# Designing an antibody Fv against the C-terminal domain of Mucilaginibacter RNA polymerase alpha chain

Target sequence: MESAKNDILLIPIEKLKLSSGCIANMKDLEICSLQDFINKGWQRILEMEDFDYIKFNEVIRYLNSNGLVYLLEKKD

Starting Fv, with each chain numbered sequentially: VH: EVQLVESGGGLVQPGGSLRLSCAASGYSILYWAAHWVRQAPGKGLEWIGGIEAFPDFTIFSPKFKGRFTISADTSKNTAYLQMNSLRAEDTAVYYCARMGDDYGLLYWGQGTLVTVSS VL: DIQMTQSPSSLSASVGDRVTITCRASSSDKYLDVHWYQQKPGKAPKLLIYSTSSLQSGVPSRFSGSRSGTDFTLTISSLQPEDFATYYCQQSDNNITFGQGTKVEIK

The two are predicted to dock like this:
Amino acid sequence: MESAKNDILLIPIEKLKLSSGCIANMKDLEICSLQDFINKGWQRILEMEDFDYIKFNEVIRYLNSNGLVYLLEKKD
Amino acid sequence: EVQLVESGGGLVQPGGSLRLSCAASGYSILYWAAHWVRQAPGKGLEWIGGIEAFPDFTIFSPKFKGRFTISADTSKNTAYLQMNSLRAEDTAVYYCARMGDDYGLLYWGQGTLVTVSS
Amino acid sequence: DIQMTQSPSSLSASVGDRVTITCRASSSDKYLDVHWYQQKPGKAPKLLIYSTSSLQSGVPSRFSGSRSGTDFTLTISSLQPEDFATYYCQQSDNNITFGQGTKVEIK
Repeated sequence: MESAKNDILLIPIEKLKLSSGCIANMKDLEICSLQDFINKGWQRILEMEDFDYIKFNEVIRYLNSNGLVYLLEKKD
Repeated sequence: EVQLVESGGGLVQPGGSLRLSCAASGYSILYWAAHWVRQAPGKGLEWIGGIEAFPDFTIFSPKFKGRFTISADTSKNTAYLQMNSLRAEDTAVYYCARMGDDYGLLYWGQGTLVTVSS
Repeated sequence: DIQMTQSPSSLSASVGDRVTITCRASSSDKYLDVHWYQQKPGKAPKLLIYSTSSLQSGVPSRFSGSRSGTDFTLTISSLQPEDFATYYCQQSDNNITFGQGTKVEIK
């Protein structure tokens, strides 16, 4: 059961149900999967040159709707 | 069901302050940004700013920096707009809004009227 | 900041007419998304089109959105009496900006 949720973390970002602008922004931040987003950490993402608040919030919503937002709190 | 209810509007004198509330229900504001949008009588929509309660990040339209503050209290599932040094041009209906799963501002409150008049 | 210049500011049309409303972005990049809203007097805005061309659930199929370069278009293929309203575009590249609005009046 938990492994099915973890599999979504490795799906290429462009194959997720995200807006095209969000996908483009994530790739420019060198985030190619949700696993990359989690590993980079929200604190670092907020400081990046191409940071876009609206696109960042879109990914937070996507993680929340998939039951994965808790991974951001762990900072593992 | 997702609902947003604004409150705290009313008549205030120029130079005064007012705090608006956006009470959310049907979801947790911890993981969903709240946005404030206003509309002066007979005018268009104007974005003020938004707040992500987690990780506690706020962004403002450049026009509103300094006089307005946005905050959230996740224990009350409520976002706030603190307005200071109010002017006549701040007279408007103030909405709070949240994006839907498919993007765009899908959920809106009914609005609360703020009238700044001497 | 990307500004959205919306045109026309108002229009009059008859039931059954095809209506086209345009928003032009002051600049464009690959992050730019545009959403469309309908607002009736005394009511909050209602989302019609998200992400340029995607129809929000429950919105009639006569509404559509498209893009050509920096021009974004909302089309109502056959105007109905309930479509009499003001329409706004909204961009979400780095921040949020609304167009000035288009009031659609029925002749």

The structures and effects on binding described here are computed estimates, presumably reasonable but never measured.

## Heavy G100N

Heavy G100 hydrogen-bonds through its backbone to target R61. Is the predicted verdict on G100N tighter, looser or the same binding?

Looser, so the starting design remains the current lead. N100 cannot be placed with confidence, which leaves the reason uncertain. The loop may need glycine's small size or flexibility.

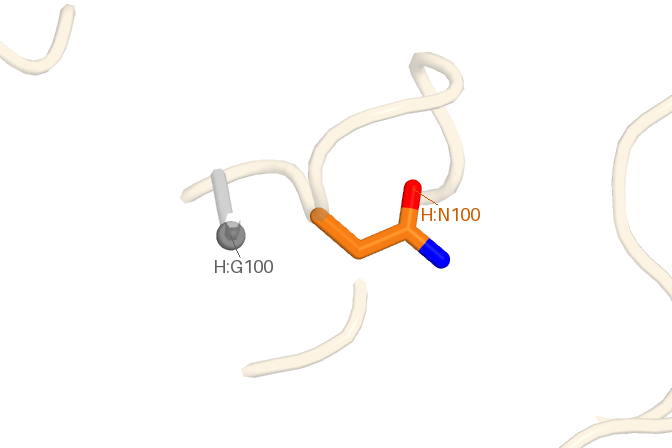
Heavy G100N has no target residue near enough to draw; close-ups show old side chains in gray, new ones in orange and target residues in blue. Throughout, dashed lines are the polar contacts of just the one model drawn; some don't hold up in repeat predictions, and the text doesn't count them.

## Light S92N

Light S92 rests against target I54, and its backbone bonds to target K55. Is the S92N variant's predicted binding stronger or weaker?

Neither; it is about equal, and serine stays. Asparagine loses the I54 contact but keeps the backbone bond, suggesting that the side chain matters little.

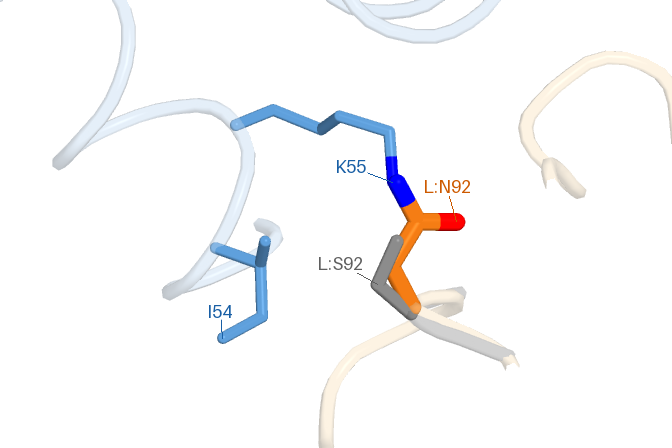
Light S92N with target I54 and K55.

## Heavy E52L

Heavy E52 lies against target Y53 and N57, bonding to the former through its backbone and the latter through its side chain. How does E52L change predicted binding?

It improves it, and this variant becomes the current lead. Leucine gives up those bonds but nestles against target Y53, F56 and N57. The backbones of heavy Y31 and A33 now bond to target N57, while light Y31 loses its backbone bond to target K55. This partly aromatic patch probably suits a hydrocarbon better than a charge, which is costly to shield from water.

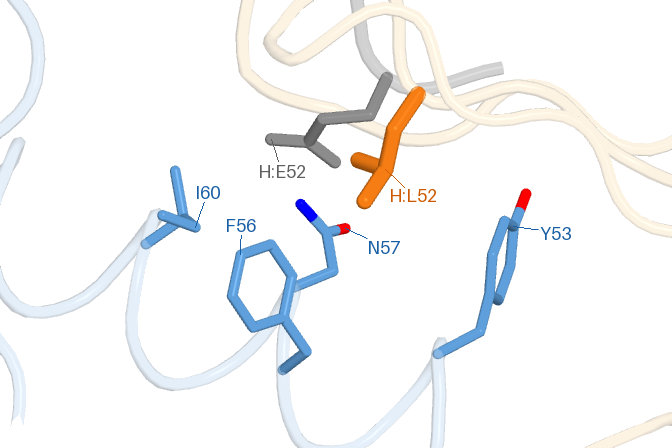
Heavy E52L with target Y53, F56, N57 and I60.

## Heavy Y103N

Heavy Y103 touches target S19 and E58 and hydrogen-bonds to S19. Is the Y103N variant predicted to bind more strongly than the current lead?

Yes, and the mutation is carried forward. Asparagine contacts target I54 and hydrogen-bonds to target E58 and R61. Backbone bonds also form from heavy D102 to target R61 and from light Y31 to target K55. A short amide can both donate and accept hydrogen bonds, which likely suits these oppositely charged neighbours.

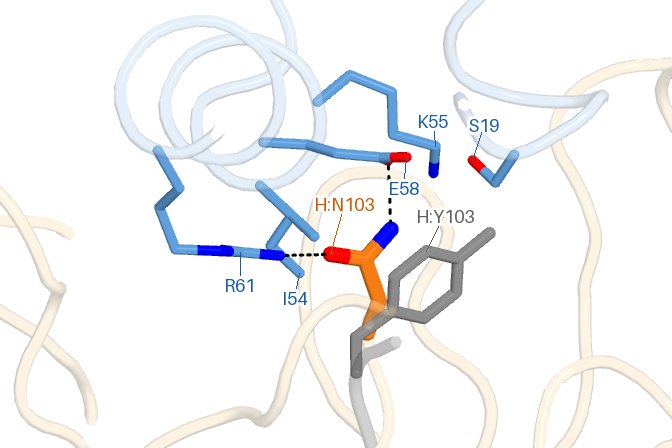
Heavy Y103N with target S19, I54, K55, E58 and R61.

## Light D33E

Light D33 has no consistent contact with the target. What is the predicted effect of D33E on binding?

Neutral, so aspartate stays. The longer glutamate reaches the backbone of target G21, but that hydrogen bond may merely replace one with water.

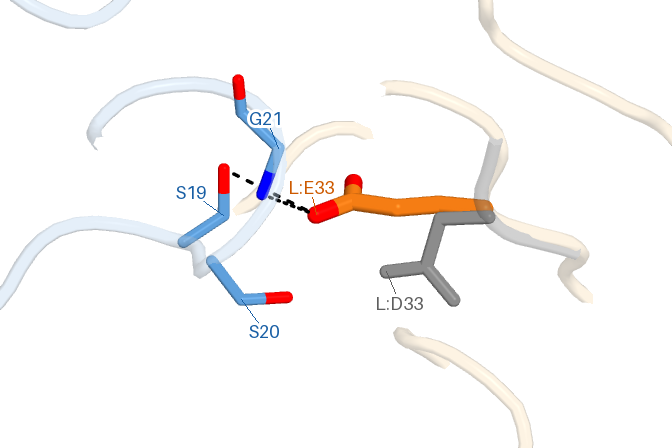
Light D33E with target S19, S20 and G21.

## Heavy P55V

Heavy P55 sits against target W42 and F56. Does P55V make modelled binding tighter, looser or the same?

The same, and proline stays. Valine keeps those neighbours and adds target L46. Either small nonpolar side chain seems adequate here.

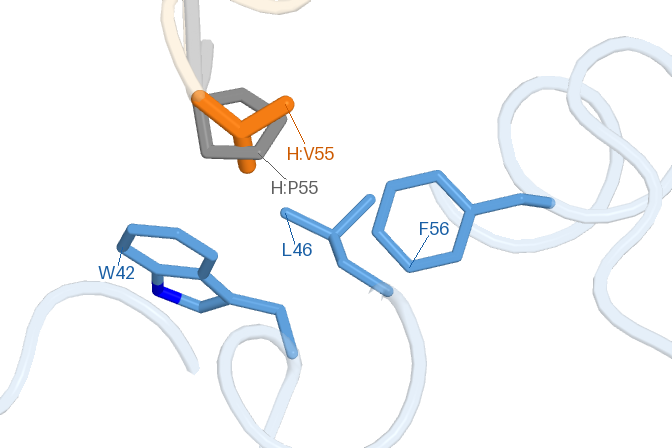
Heavy P55V with target W42, L46 and F56.

## Heavy Y31E and heavy N103Q

Heavy Y31 covers target I60, N64 and V69, with a side-chain bond to E73 and a backbone bond to N57. Heavy N103 touches target I54 and bonds to E58 and R61. With Y31E and N103Q, is predicted binding stronger or weaker?

Much weaker, so both are discarded. E31 bonds to target N64 but loses I60, V69 and E73, and Q103 loses target R61. Removing the ring and putting an acid near target E73 could both hurt, but the trial cannot divide the blame between the mutations.

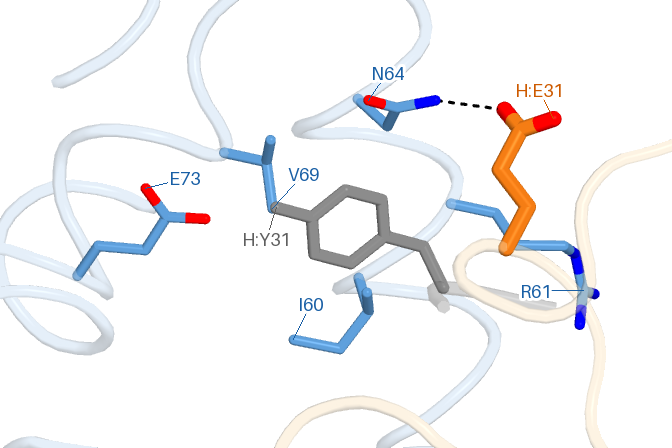
Heavy Y31E with target I60, R61, N64, V69 and E73.

## Light S92G and light N94Y

Light S92 touches target I54, and the backbones of light S92 and N94 bond to target K55 and D52, respectively. How does predicted binding respond to S92G with N94Y?

It is essentially unchanged, and neither is kept. Glycine loses target I54, while tyrosine leans on target F51 and D52. Both positions retain their backbone bonds, which may matter more than their side chains.

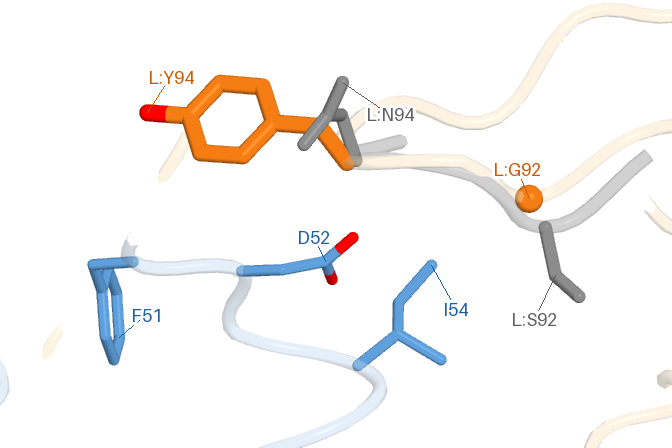
Light S92G and N94Y with target F51, D52 and I54.

## Light Y31H

Light Y31 lies along target A24, N25 and D28, bonding to D28 and, through its backbone, to K55. Is the Y31H variant a stronger predicted binder than the current lead?

No, it is equivalent, so tyrosine stays. Histidine sits by target S20, G21 and A24 and bonds to S20. Light K30 loses its salt bridge to target D28, while light D93 gains one to target K55. The gains and losses may roughly cancel.

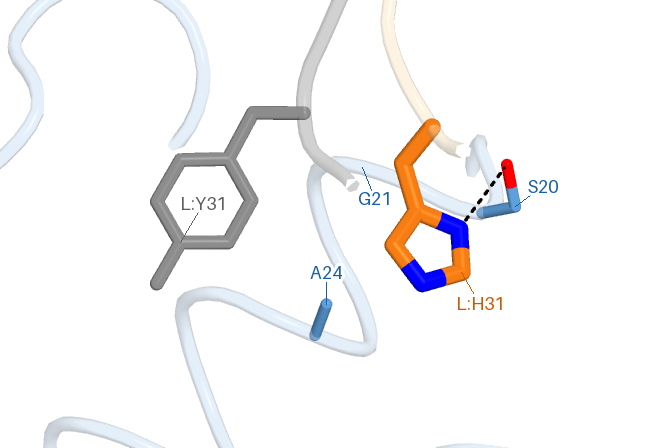
Light Y31H with target S20, G21 and A24, the old binder overlaid on the new pose.

## Heavy L30R and light N95L

Heavy L30 has no lasting target contact, and light N95 only grazes target I54. What effect on binding is predicted for L30R with N95L?

A positive one, and both join the current lead. R30 forms a salt bridge with target E73 and heavy F54 gains contact with target I60, while L95 makes no consistent contact. The new charge pair is the plausible explanation, though neither mutation is tested alone.

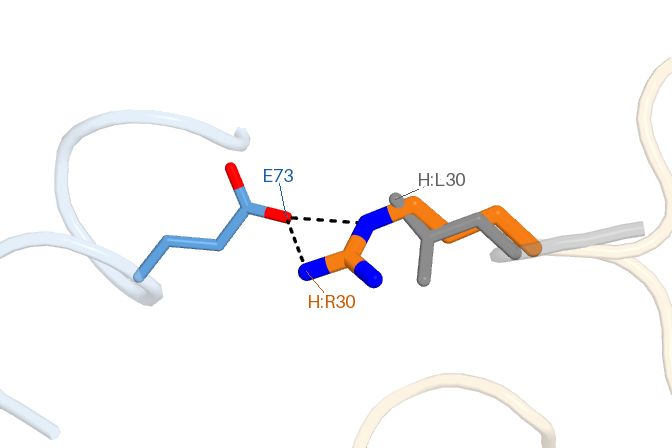
Heavy L30R with target E73.

## Heavy Y31R and heavy N103L

Heavy Y31 spans target I60, N64, V69 and E73 and bonds to N57 and E73. Heavy N103 touches target I54 and bonds to E58 and R61. What is the predicted verdict on Y31R with N103L: tighter, looser or the same?

Far looser, and neither is kept. R31 contacts only target N64, forming no salt bridge with E73. L103 merely brushes target S19, E58 and R61, and its side chain cannot hydrogen-bond. Heavy H35 also loses target Y53. Either mutation, or both, could be responsible.

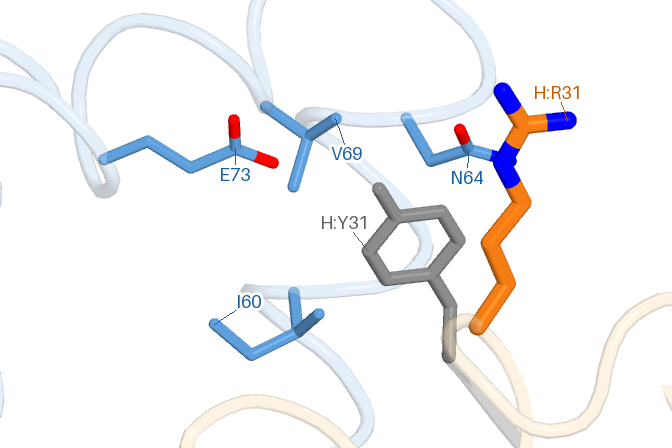
Heavy Y31R with target I60, N64, V69 and E73.

## Heavy A33I and heavy P55V

The heavy A33 backbone bonds to target N57, and heavy P55 meets target W42 and F56. Is the A33I and P55V variant's computed binding stronger or weaker?

Neither, so the current lead stands. I33 keeps the bond and presses against target Y53 and N57, while V55 keeps proline's partners. Heavy F54 loses target W42, perhaps offsetting the added packing.

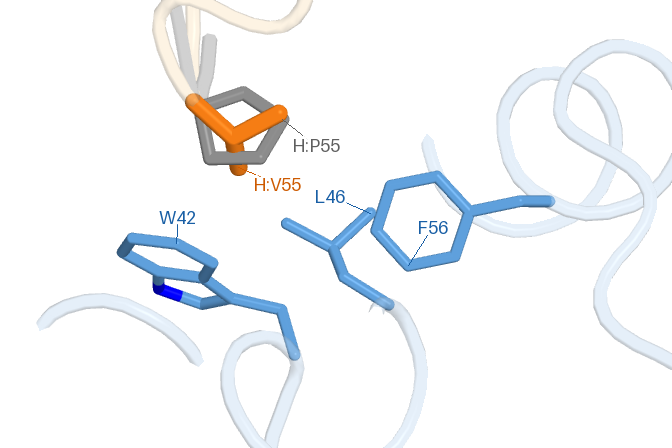
Heavy P55V with target W42, L46 and F56.

## Heavy L52N and heavy P55L

Heavy L52 fits against target Y53, F56 and N57, and heavy P55 against target W42 and F56. How would L52N with P55L affect predicted binding?

It is greatly impaired, and both are dropped. N52 bonds to target Y53 and N57 much as glutamate did, and loses F56. L55 adds target L46. The backbone bonds from heavy Y31 and A33 to target N57 disappear. This fits a nonpolar preference at heavy 52, although leucine's bulk at heavy 55 may contribute.

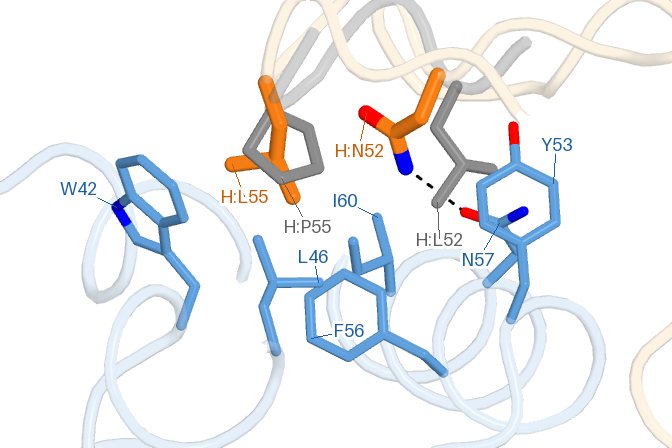
Heavy L52N and P55L with target W42, L46, Y53, F56, N57 and I60.

## Heavy F54W

Heavy F54 lies among target W42, I60, L72 and E73. Is F54W expected to bind more strongly than the current lead?

No, about equally, and phenylalanine stays. Tryptophan keeps these contacts except I60, so the larger ring seems to fit without adding anything useful.

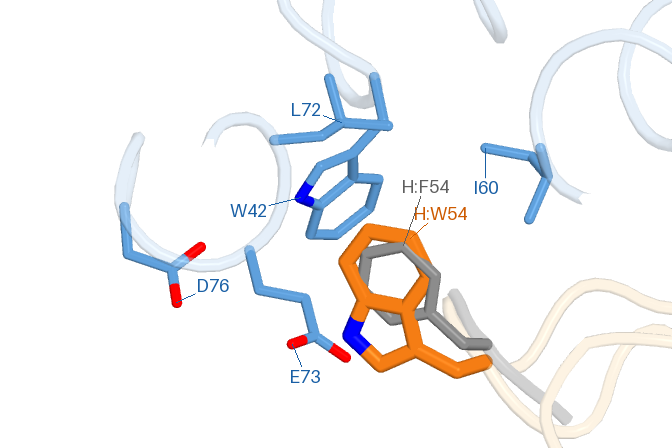
Heavy F54W with target W42, I60, L72, E73 and D76.

## Light N94G

Light N94 touches target D52 and bonds to it through its backbone. What is the modelled effect of N94G on binding?

Neutral, and asparagine stays. Glycine preserves the backbone bond, suggesting that the side chain is dispensable.

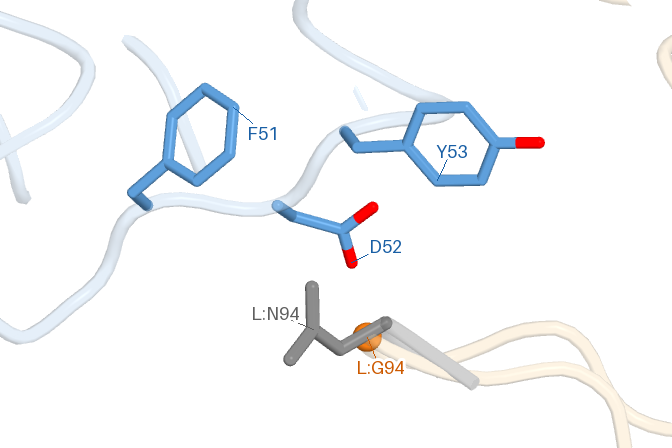
Light N94G with target F51, D52 and Y53.

## Heavy Y31L

Heavy Y31 contacts target I60, N64, V69 and E73, with its side chain bonded to E73 and its backbone to N57. Is predicted binding tighter, looser or the same with Y31L?

Looser, so tyrosine stays. Leucine retains only target N57 and N64, and heavy F54 loses target I60. This single mutation suggests that nonpolar character is not enough. Like glutamate and arginine, leucine lacks the broad ring and hydroxyl that appear to suit this site.

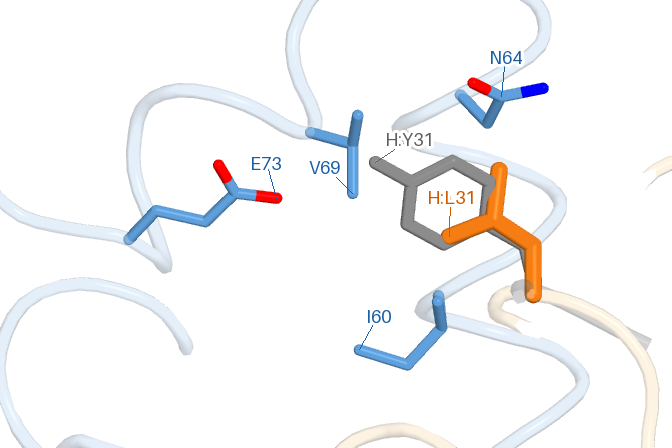
Heavy Y31L with target I60, N64, V69 and E73.

## Heavy P55W and light Y31W

Heavy P55 touches target W42 and F56. Light Y31 rests on target A24, N25 and D28 and bonds to D28 and K55. With P55W and Y31W, is expected binding stronger or weaker?

Far weaker, so both are discarded. Heavy W55 reaches target I60 and L72, while heavy F54 loses I60 and heavy Y31 loses target N64. Light W31 sits by target S20, G21 and A24 without tyrosine's bonds. The bulky rings may displace useful contacts, but neither is tested separately.

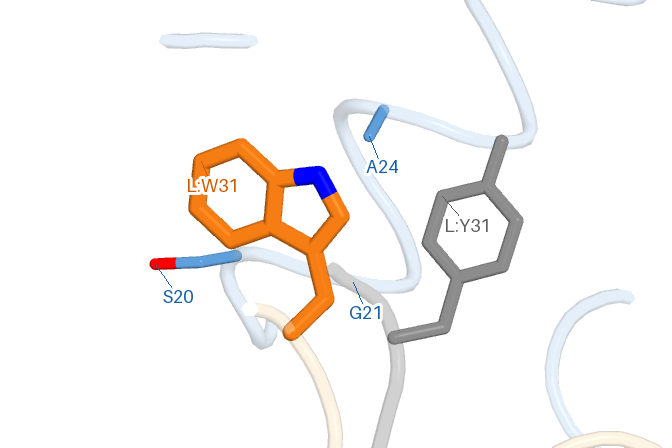
Light Y31W with target S20, G21 and A24, the old binder overlaid on the new pose.

## Light K30N and light N94Y

Light K30 forms a salt bridge with target D28, and light N94 touches target D52 and bonds to it through its backbone. What happens to predicted binding with K30N and N94Y?

It is about unchanged, and neither is kept. Y94 retains the D52 contacts, N30 has no steady partner, and light Y31 loses its bond to target D28. The contacts to D28 therefore seem to contribute little.

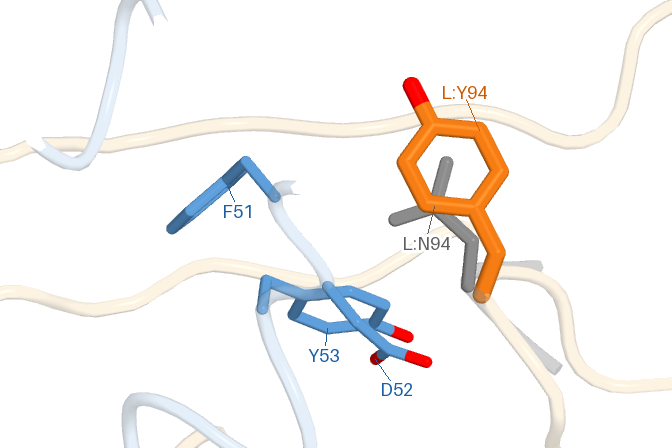
Light N94Y with target F51, D52 and Y53.

## The best design

The best design carries heavy L30R, E52L and Y103N with light N95L. It is predicted to bind far better than the start, with a confidently modelled interface.

Its sequence: VH: EVQLVESGGGLVQPGGSLRLSCAASGYSIRYWAAHWVRQAPGKGLEWIGGILAFPDFTIFSPKFKGRFTISADTSKNTAYLQMNSLRAEDTAVYYCARMGDDNGLLYWGQGTLVTVSS VL: DIQMTQSPSSLSASVGDRVTITCRASSSDKYLDVHWYQQKPGKAPKLLIYSTSSLQSGVPSRFSGSRSGTDFTLTISSLQPEDFATYYCQQSDNLITFGQGTKVEIK

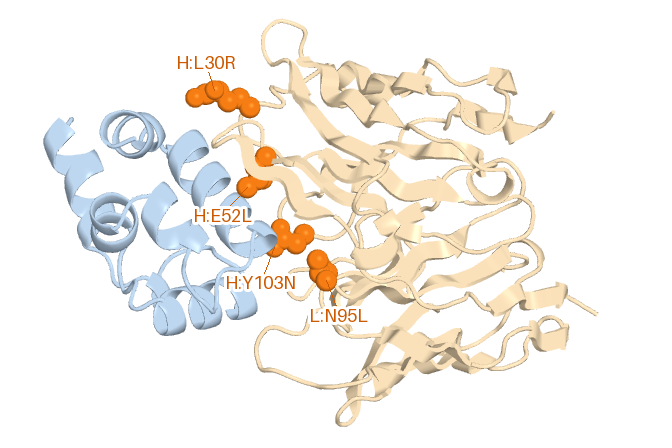
The final complex, with the target pale blue, the binder pale orange and side chains that differ from the start as orange spheres.

## What this target wants from a binder

The predictions favor nonpolar cover for the target's W42, Y53, F56 and I60: leucine at heavy 52, an aromatic ring at heavy 54, and proline or valine at heavy 55. Heavy H35, W47, F57 and I59 also surround target Y53, though they are not varied.

They favor tyrosine at heavy 31, spanning target I60, N64, V69 and E73, and asparagine at heavy 103, linking target E58 and R61. Arginine at heavy 30 probably helps by pairing with target E73. Light 30, 33, 92 and 94 tolerate the changes tried, with the last two bonding to the target through their backbones.

The predictions argue against replacing heavy Y31 or G100 and against polar side chains at heavy 52. Large residues at heavy 55, tryptophan at light 31, and glutamine or leucine at heavy 103 are also suspect, though each is seen only alongside another mutation.